# Tuning a nanobody against HspQ

The starting design is a 114-residue nanobody aimed at the heat shock protein HspQ from a Planctomycetota bacterium.

Target sequence: MEEKFKYTVGQLVEHQRYSYRGVVVSRDSSCQASSEWYEGNLTQPAREQPWYHVLVHGGDHSTYVAEENLREDTGGEQVIHPLAATFFMYFTEGRYTPREGASFPGAEG

Starting nanobody: QVQLVETGGGLVQPGGSLRLSCTASGFISGIFITTWYRQAPGKQRELVAVILDGSGFTNYTDSVRGRFTISRDNTKNMVYLQMNSLKPEDTAVYYCNVNLSRSWGQGTQVTVSS

Structure prediction before any mutation:
């Protein structure tokens, strides 16, 4: 069975437990974080699923989130983040378009 | 958890140069982005420069474009900020950040004064 990503780079998402929203900047087919980081994760979602780097709306940080903990953000509003313009060139129809060359490395395991 | 060490700050005259260094270690599998920020007294922390680890893509805030250069040494996992043509308005504590984490180092003071 082919593995599929539910979310794409530039897509708006919301964290199901913490209800923050953000934009996806990178995807991995499985958790790439160390065991030590993972053991400290409060939700402990399965490592063997897609994991996403998300620029957090209203903050200056990012999070690394398992697919099962995300849902689509259907509100369609831009994300306020100091690095949004660094990664993306336009926002249209509820999603961002990545700048050429601004793709994160190692997003595909 | 990421641990950050900034070095290379100091006191310089206007027009001078400094090279800041950022060393990071931690529990994340790799570094995909390194950013430099600065904070002057009474001001909010502001973005200065960014580099993406894989592509080498860089970007800068307008006030430093053409004067500052962010670069990476892949063999040492170190990121540098070369600061040329320094001005008094560049006076600040400079911080690096990796992977846009909430963890911050102590920063390194840059003071540009005659």
């Amino acid at each position: 069975m082919e593995e599929k990503f539910k979310y794409t780079v530039g897509q708006l998402v919301e964290h199901q437990r913490y209800s923050y929203r953000g934009v996806v900047v990178s995807r991995d087919s499985s958790c790439q974080a160390s065991s030590e980081w993972y053991e400290g994760n409060l939700t402990q979602p399965a490592r063997e699923q897609p994991w996403y780097h998300v620029l957090v709306h209203g903050g200056d940080h990012s999070t690394y989130v398992a697919e099962e903990n995300l849902r689509e953000d259907t509100g369609g509003e831009q994300v306020i983040h100091p690095l949004a313009a660094t990664f993306f060139m336009y926002f249209t129809e509820g999603r961002y378009t990545p700048r050429e060359g601004a793709s994160f490395p190692g997003a595909e395991g | 958890q990421v641990q950050l060490v900034e070095t290379g700050g100091g006191l310089v005259q206007p027009g001078g140069s400094l090279r800041l260094s950022c060393t990071a270690s931690g529990f994340i599998s790799g570094i995909f982005i390194t950013t430099w920020y600065r904070q002057a007294p009474g001001k909010q922390r502001e973005l200065v420069a960014v580099i993406l680890d894989g592509s080498g893509f860089t970007n800068y805030t307008d006030s430093v474009r053409g004067r500052f250069t962010i670069s990476r040494d892949n063999t040492k996992n170190m990121v540098y900020l070369q600061m040329n043509s320094l001005k008094p308005e560049d006076t600040a504590v400079y911080y690096c950040n990796v992977n846009l984490s909430r963890s911050w180092g102590q920063g390194t003071q840059v003071t540009v004064s005659s």

Every structure and binding effect here is computed, not measured. Numbering runs sequentially along each chain, without an antibody scheme.

All three binding loops reach HspQ. In CDR1, Phe32 rests on target His53 and Phe104, and Ile33 on target Phe87. CDR2 covers target Thr86, Phe87 and the loop around Arg99, while CDR3 lies along target His61 and Ser62. Framework residue Leu47 meets target Leu83. Each trial is compared with the parent, meaning the best design so far.

## 1. Ser55→Gly

Q: In CDR2, Ser55 hydrogen-bonds to the backbone of target Gly101. Does Ser55→Gly retain, exceed or fall short of the parent's predicted binding?

A: It retains it, and the parent stays. Glycine makes no lasting contact, suggesting that the serine's bond adds little.

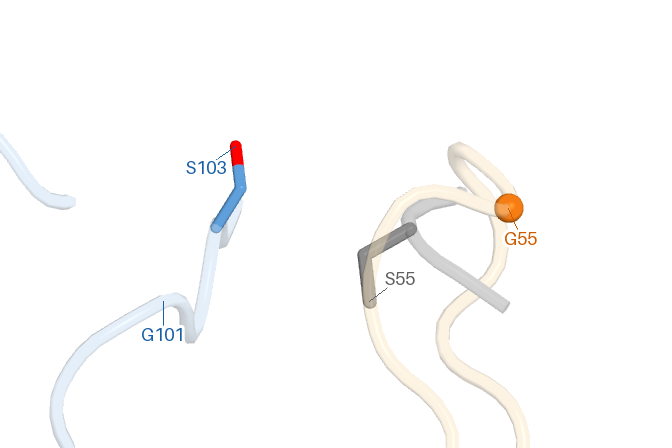
Ser55→Gly near target Gly101 and Ser103, with the old side chain gray, the new residue orange and target residues blue. Here and below, any dashes link polar atoms that lie close in one sampled model; only those that persist from model to model count as bonds in the text.

## 2. Phe27→Asn

Q: In CDR1, Phe27 leans on target Glu36. Is complex formation favored or disfavored by Phe27→Asn?

A: Neither, by prediction, so the swap is not kept. Asparagine only grazes that glutamate, so the ring's contact looks dispensable.

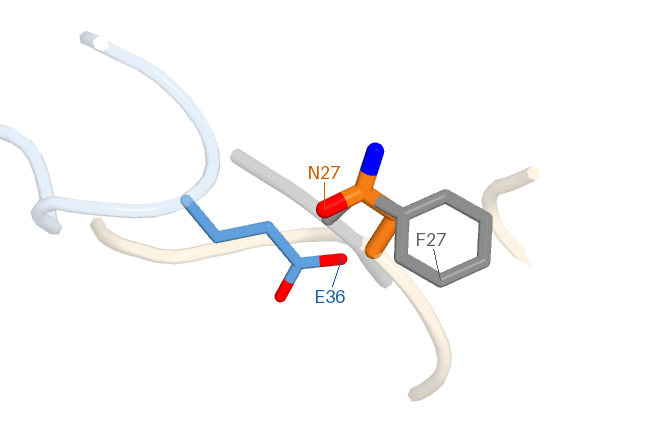
Phe27→Asn beside target Glu36, with the old binder laid onto the new pose.

## 3. Ser55→Asp

Q: Does Ser55→Asp, replacing the serine bonded to target Gly101, tend to improve or spoil binding?

A: It improves predicted binding and becomes the parent. Asp55 forms a salt bridge with target Arg99, and that charge pairing probably helps. The pose also shifts, bringing binder Phe32 against target Val25 and Phe87, and binder Ile33 against target Leu83.

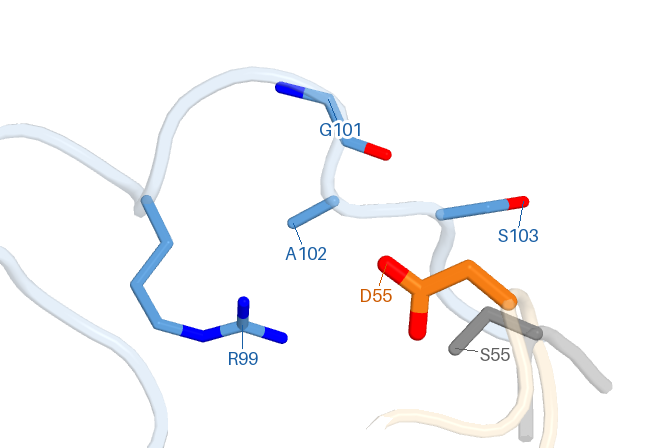
Ser55→Asp with target Arg99, Gly101, Ala102 and Ser103.

## 4. Asp55→Leu and Phe57→Trp

Q: In CDR2, Asp55 pairs with target Arg99, while Phe57 rests on target Thr86 and Arg99. Do Asp55→Leu and Phe57→Trp make the binder stickier?

A: No, it is predicted to be less sticky. The salt bridge disappears, the tryptophan touches only target Thr86, and the shifted binder lifts Val50 and Leu52 off that threonine. Either swap could be responsible.

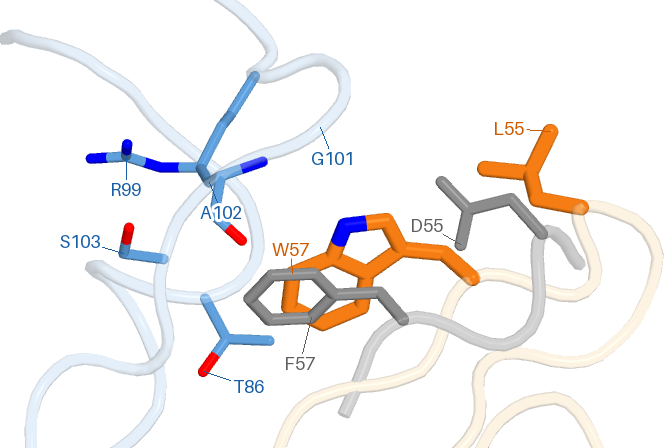
Asp55→Leu and Phe57→Trp near target Thr86, Arg99 and Ser103.

## 5. Leu100→His

Q: In CDR3, Leu100 nestles against target His61 and Leu83, and its backbone hydrogen-bonds to that of target Ser62. Is Leu100→His an upgrade?

A: No, it is a large predicted downgrade, with no reliable bound arrangement. A polar ring may be a poor substitute for leucine's greasy, branched shape here.

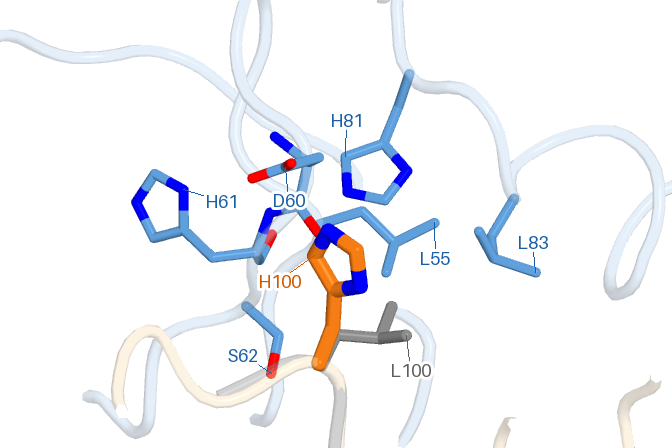
Leu100→His laid onto the earlier pose, near target His61, Ser62 and Leu83.

## 6. Asp53→Glu and Leu100→Phe

Q: Binder Asp53 skims target Pro105, and binder Leu100 contacts target His61, Ser62 and Leu83. With Asp53→Glu and Leu100→Phe, does predicted binding match, exceed or fall short of the parent's?

A: It falls far short, and the binder's placement is uncertain. Phenylalanine is hydrophobic but may be too bulky, although the glutamate could also contribute.

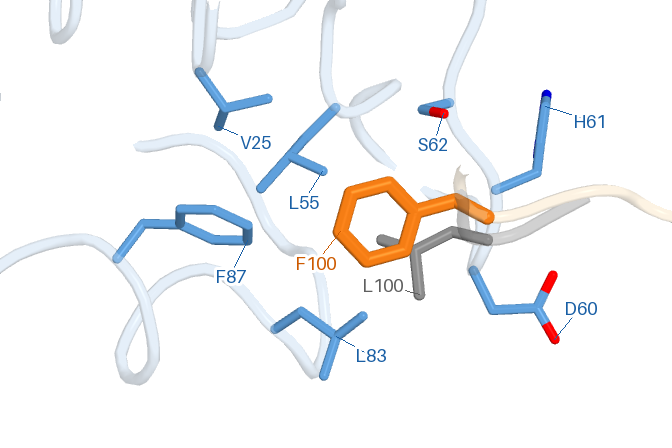
Leu100→Phe among target Leu55, His61, Leu83 and Phe87.

## 7. Leu52→Tyr

Q: In CDR2, Leu52 sits against target Thr86 and Phe87. Does Leu52→Tyr favor or disfavor the complex?

A: It is predicted to disfavor it. Tyrosine keeps target Phe87 and reaches Arg99 and Phe104 but leaves Thr86, while binder Ile33 loses target Leu83. The larger side chain seems to disturb more than it adds.

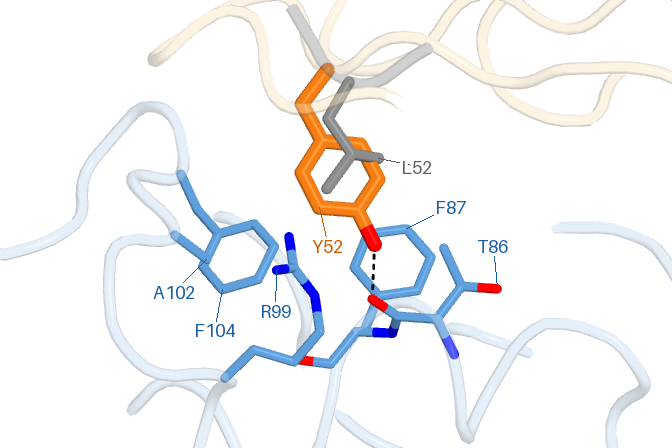
Leu52→Tyr with target Thr86, Phe87, Arg99 and Phe104.

## 8. Gly54→Ala and Asn99→Tyr

Q: Binder Gly54 brushes target Ser103, and binder Asn99 hydrogen-bonds through its backbone to target Ser62. Would Gly54→Ala with Asn99→Tyr improve or spoil binding?

A: The pair badly spoils predicted binding. In a shifted pose, alanine has no stable contact, while tyrosine keeps the backbone bond and gains target His53. These contacts do not explain so large a loss.

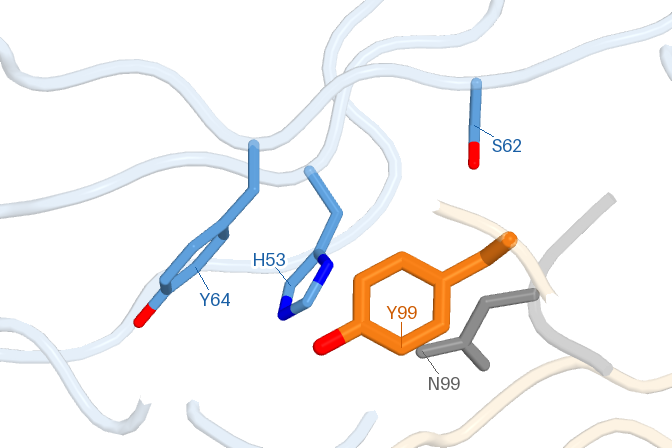
Asn99→Tyr with target His53, Ser62 and Tyr64.

## 9. Gly30→Leu and Leu100→Phe

Q: Binder Gly30 just reaches target His53, while binder Leu100 lies against target His61 and Leu83. Do Gly30→Leu and Leu100→Phe make a stickier binder?

A: No, it is predicted to be far less sticky, with no trustworthy pose. Phenylalanine is the swap shared with trial 6, which casts suspicion on it without isolating it.

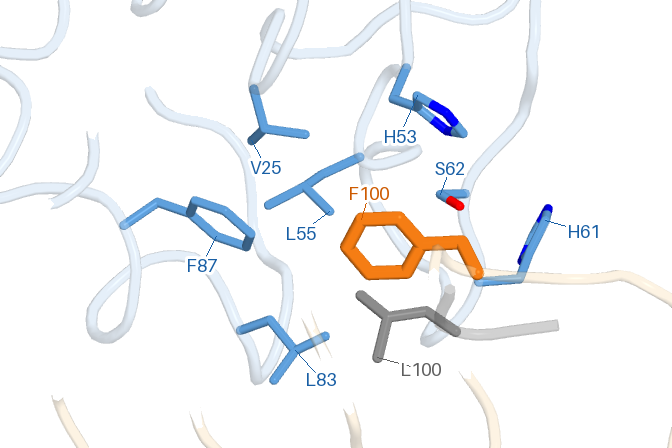
Leu100→Phe near target His53, His61, Ser62 and Leu83.

## 10. Phe57→Asn and Leu100→Lys

Q: Binder Phe57 covers target Thr86 and Arg99, and binder Leu100 covers target His61 and Leu83. Is Phe57→Asn plus Leu100→Lys an upgrade?

A: No, it is a steep computed downgrade, and no convincing complex emerges. Making two hydrophobic contact residues polar plausibly weakens both patches.

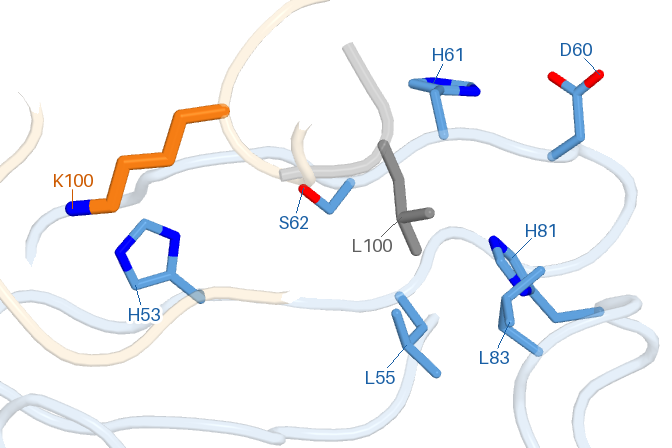
Leu100→Lys laid onto the earlier pose, near target Asp60, His61 and Leu83.

## 11. Phe32→Trp and Leu100→Gln

Q: Binder Phe32 sits among target Val25, His53, Phe87 and Pro105, and binder Leu100 beside target His61 and Leu83. Do Phe32→Trp and Leu100→Gln keep, raise or lower predicted binding?

A: They lower it sharply, leaving the pose unresolved. Tryptophan may crowd its site, but losing the leucine might be enough by itself.

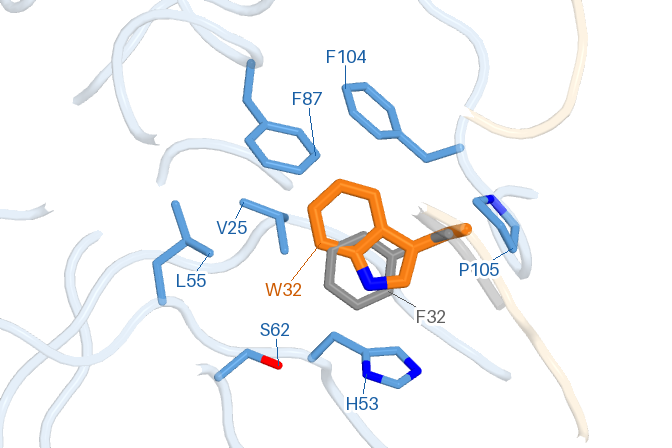
Phe32→Trp laid onto the earlier pose, among target Val25, His53, Phe87 and Pro105.

## 12. Ile33→Met and Gly54→Leu

Q: Binder Ile33 presses on target Leu83 and Phe87, while binder Gly54 grazes target Ser103. Is complex formation favored or disfavored by Ile33→Met and Gly54→Leu?

A: Strongly disfavored in the prediction, with no dependable pose. As in trial 8, the loop may need glycine's small size or backbone freedom, though neither trial changes it alone.

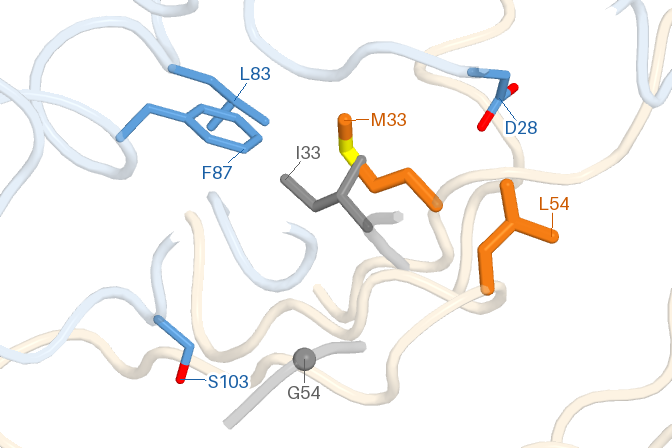
Ile33→Met and Gly54→Leu with target Asp28, Leu83, Phe87 and Ser103.

## 13. Phe57→Gln and Leu100→Thr

Q: Binder Phe57 meets target Thr86 and Arg99, and binder Leu100 meets target His61 and Leu83. Do Phe57→Gln and Leu100→Thr tend to help or harm binding?

A: They greatly harm predicted binding, and the binder cannot be placed with confidence. Lost hydrophobic packing at either site is a likely cause.

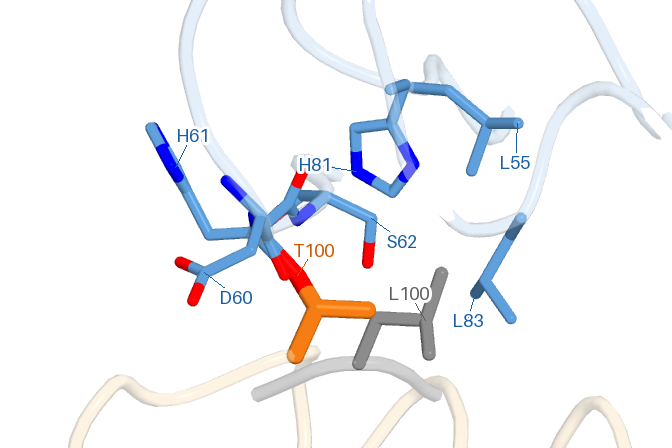
Leu100→Thr near target His61, Ser62 and Leu83.

## 14. Asp55→Phe

Q: Binder Asp55 holds the salt bridge to target Arg99. Does Asp55→Phe make the binder stickier?

A: No, it is modelled as less sticky. The ring lies along target Gly101, Ala102 and Ser103, but the binder shifts, with Ile33 leaving target Leu83 and Leu52 leaving target Thr86. The new packing apparently cannot replace the charge pair.

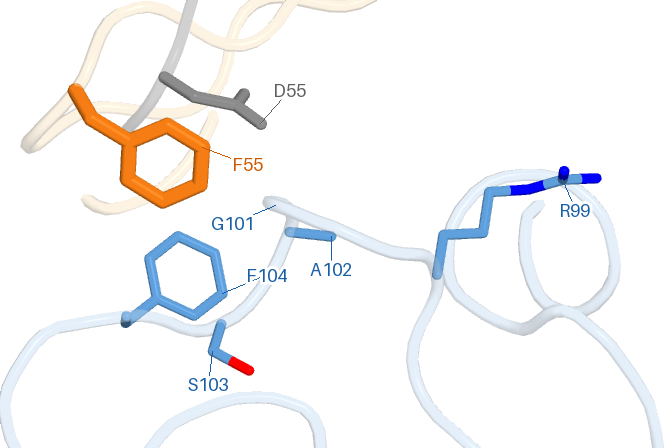
Asp55→Phe with target Arg99, Gly101, Ala102 and Ser103.

## 15. Phe57→Asp

Q: The ring of binder Phe57 rests on target Thr86 and Arg99. Is Phe57→Asp an upgrade?

A: No, it is a predicted downgrade. Aspartate merely brushes target Glu100 and Gly101, forming no bridge to Arg99. The pose moves, and the binder's Ile33, Val50 and Leu52 lose contacts, suggesting that the ring helps seat them.

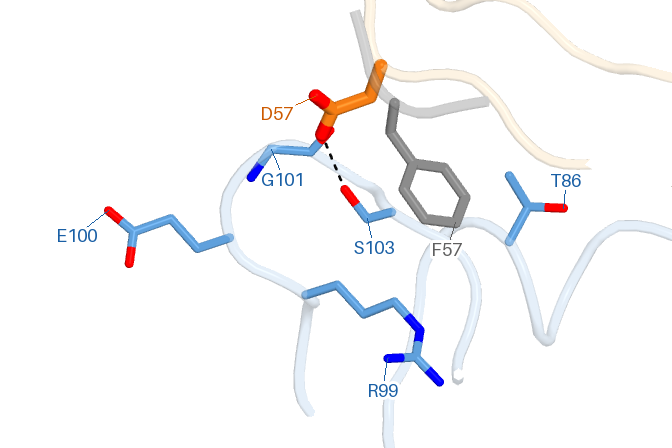
Phe57→Asp with target Thr86, Arg99, Glu100 and Gly101.

## 16. Phe57→Arg

Q: Phe57→Arg replaces that same ring on target Thr86 and Arg99 with a positive side chain. Does it retain, exceed or fall short of the parent's predicted binding?

A: It falls short. Arginine hydrogen-bonds to the backbone of target Glu100, but the binder shifts, losing Asp55's salt bridge and some packing by Ile33 and Leu52. Neither charge seems able to stand in for the ring.

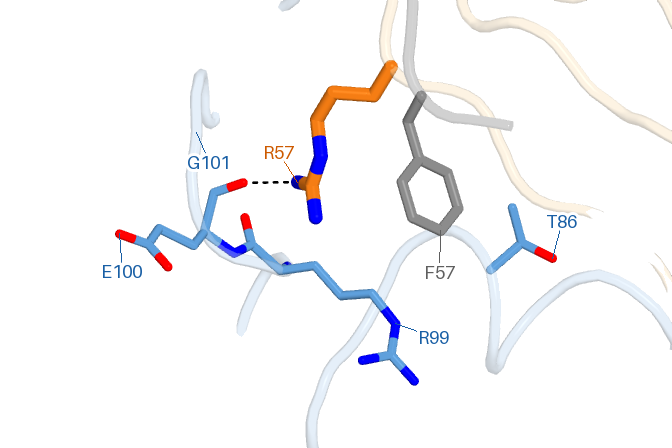
Phe57→Arg with target Thr86, Arg99, Glu100 and Gly101.

## 17. Ile31→Arg and Leu100→Asn

Q: Binder Ile31 skims target Pro105, while binder Leu100 engages target His61, Ser62 and Leu83. Do Ile31→Arg and Leu100→Asn favor or disfavor the complex?

A: They are predicted to disfavor it heavily. Arginine forms a salt bridge with target Asp28, and asparagine bonds to the backbone of target Asp60. But the leucine's contacts vanish, and the shifted binder pulls Phe32 off target Val25, His53 and Phe87. Those losses probably outweigh the gains.

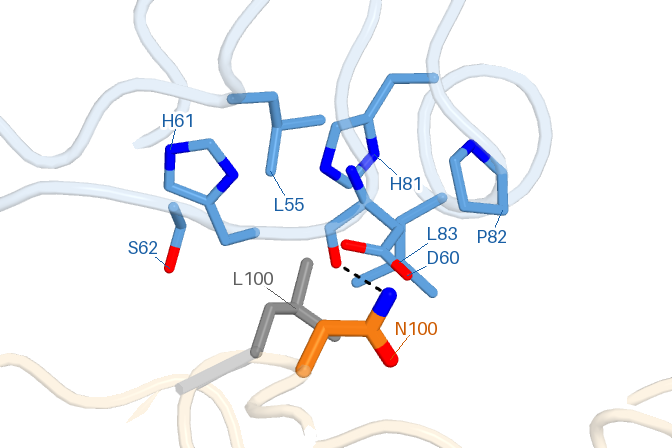
Leu100→Asn near target Asp60, His61, Ser62 and Leu83.

## 18. Gly26→Asn and Gly30→Arg

Q: In CDR1, Gly26 has no lasting target contact, and Gly30 only grazes target His53. Would Gly26→Asn with Gly30→Arg improve or spoil binding?

A: The pair greatly improves predicted binding, giving a new parent. Arg30 forms a salt bridge with target Asp28, hydrogen-bonds to target Ser26 and leans on target Pro105. Asn26 makes no consistent contact, so arginine is the likelier contributor, though neither swap is tried alone.

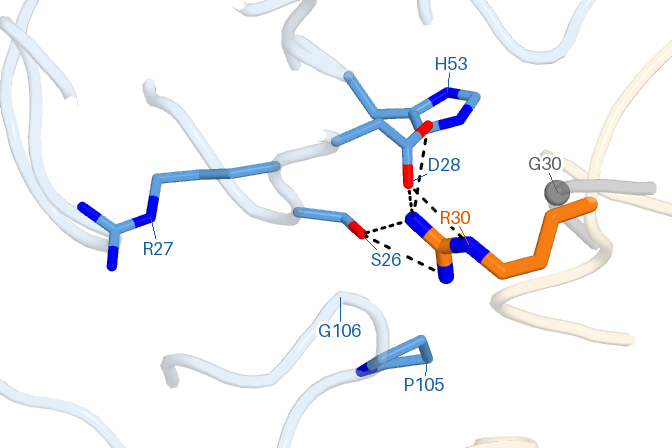
Gly30→Arg with target Ser26, Asp28, His53 and Pro105.

## 19. Phe32→His

Q: Binder Phe32 is tucked among target Val25, His53, Phe87 and Pro105. Does Phe32→His make the binder stickier?

A: No, it is predicted to be less sticky. Histidine keeps only target Pro105. The shifted binder gains some packing elsewhere, but its Arg30 loses hold of target Ser26, Asp28 and Pro105. Phenylalanine probably fits this largely hydrophobic patch in a way that positions the loop.

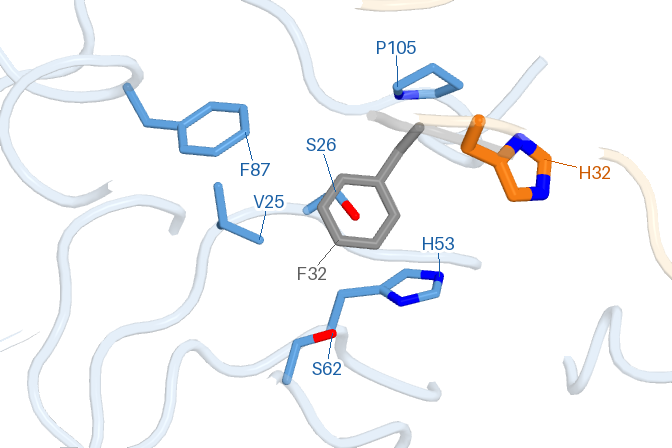
Phe32→His among target Val25, His53, Phe87 and Pro105.

## What HspQ wants from a binder

The best design comes from trial 18 and carries Gly26→Asn, Gly30→Arg and Ser55→Asp. Its predicted binding is far better than the starting design's, and its interface is modelled with confidence.

Final nanobody: QVQLVETGGGLVQPGGSLRLSCTASNFISRIFITTWYRQAPGKQRELVAVILDGDGFTNYTDSVRGRFTISRDNTKNMVYLQMNSLKPEDTAVYYCNVNLSRSWGQGTQVTVSS

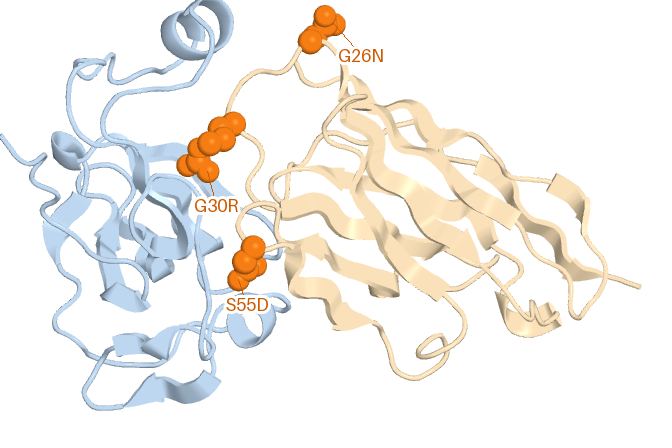
The final complex, with HspQ pale blue, the nanobody pale orange and side chains that differ from the start as orange spheres.

The predictions favor a hydrophobic center with closely fitting shapes. The binder places Leu100 on target His61 and Leu83, Phe32 on the target patch around Val25 and Phe87, Leu52 on target Thr86 and Phe87, and Phe57 on target Thr86 and Arg99. Its Ile33 adds packing, and the CDR3 backbone bonds to target Ser62.

Around that center, they favor complementary charges: arginine at binder position 30 facing target Asp28, and aspartate at binder position 55. That aspartate first pairs with target Arg99 but bonds to the backbone of target Ser103 in the final model, so its value may not rest on one salt bridge. Binder position 27 appears more tolerant.

The predictions argue most consistently against replacing the binder's Leu100: every variant lacking it fares far worse, although only histidine is tried alone. They also discourage histidine at binder position 32, tyrosine at 52, hydrophobic replacements for Asp55, either charge at 57 and, more tentatively, any enlargement of Gly54. New contacts seem to pay off when the existing hydrophobic center stays seated.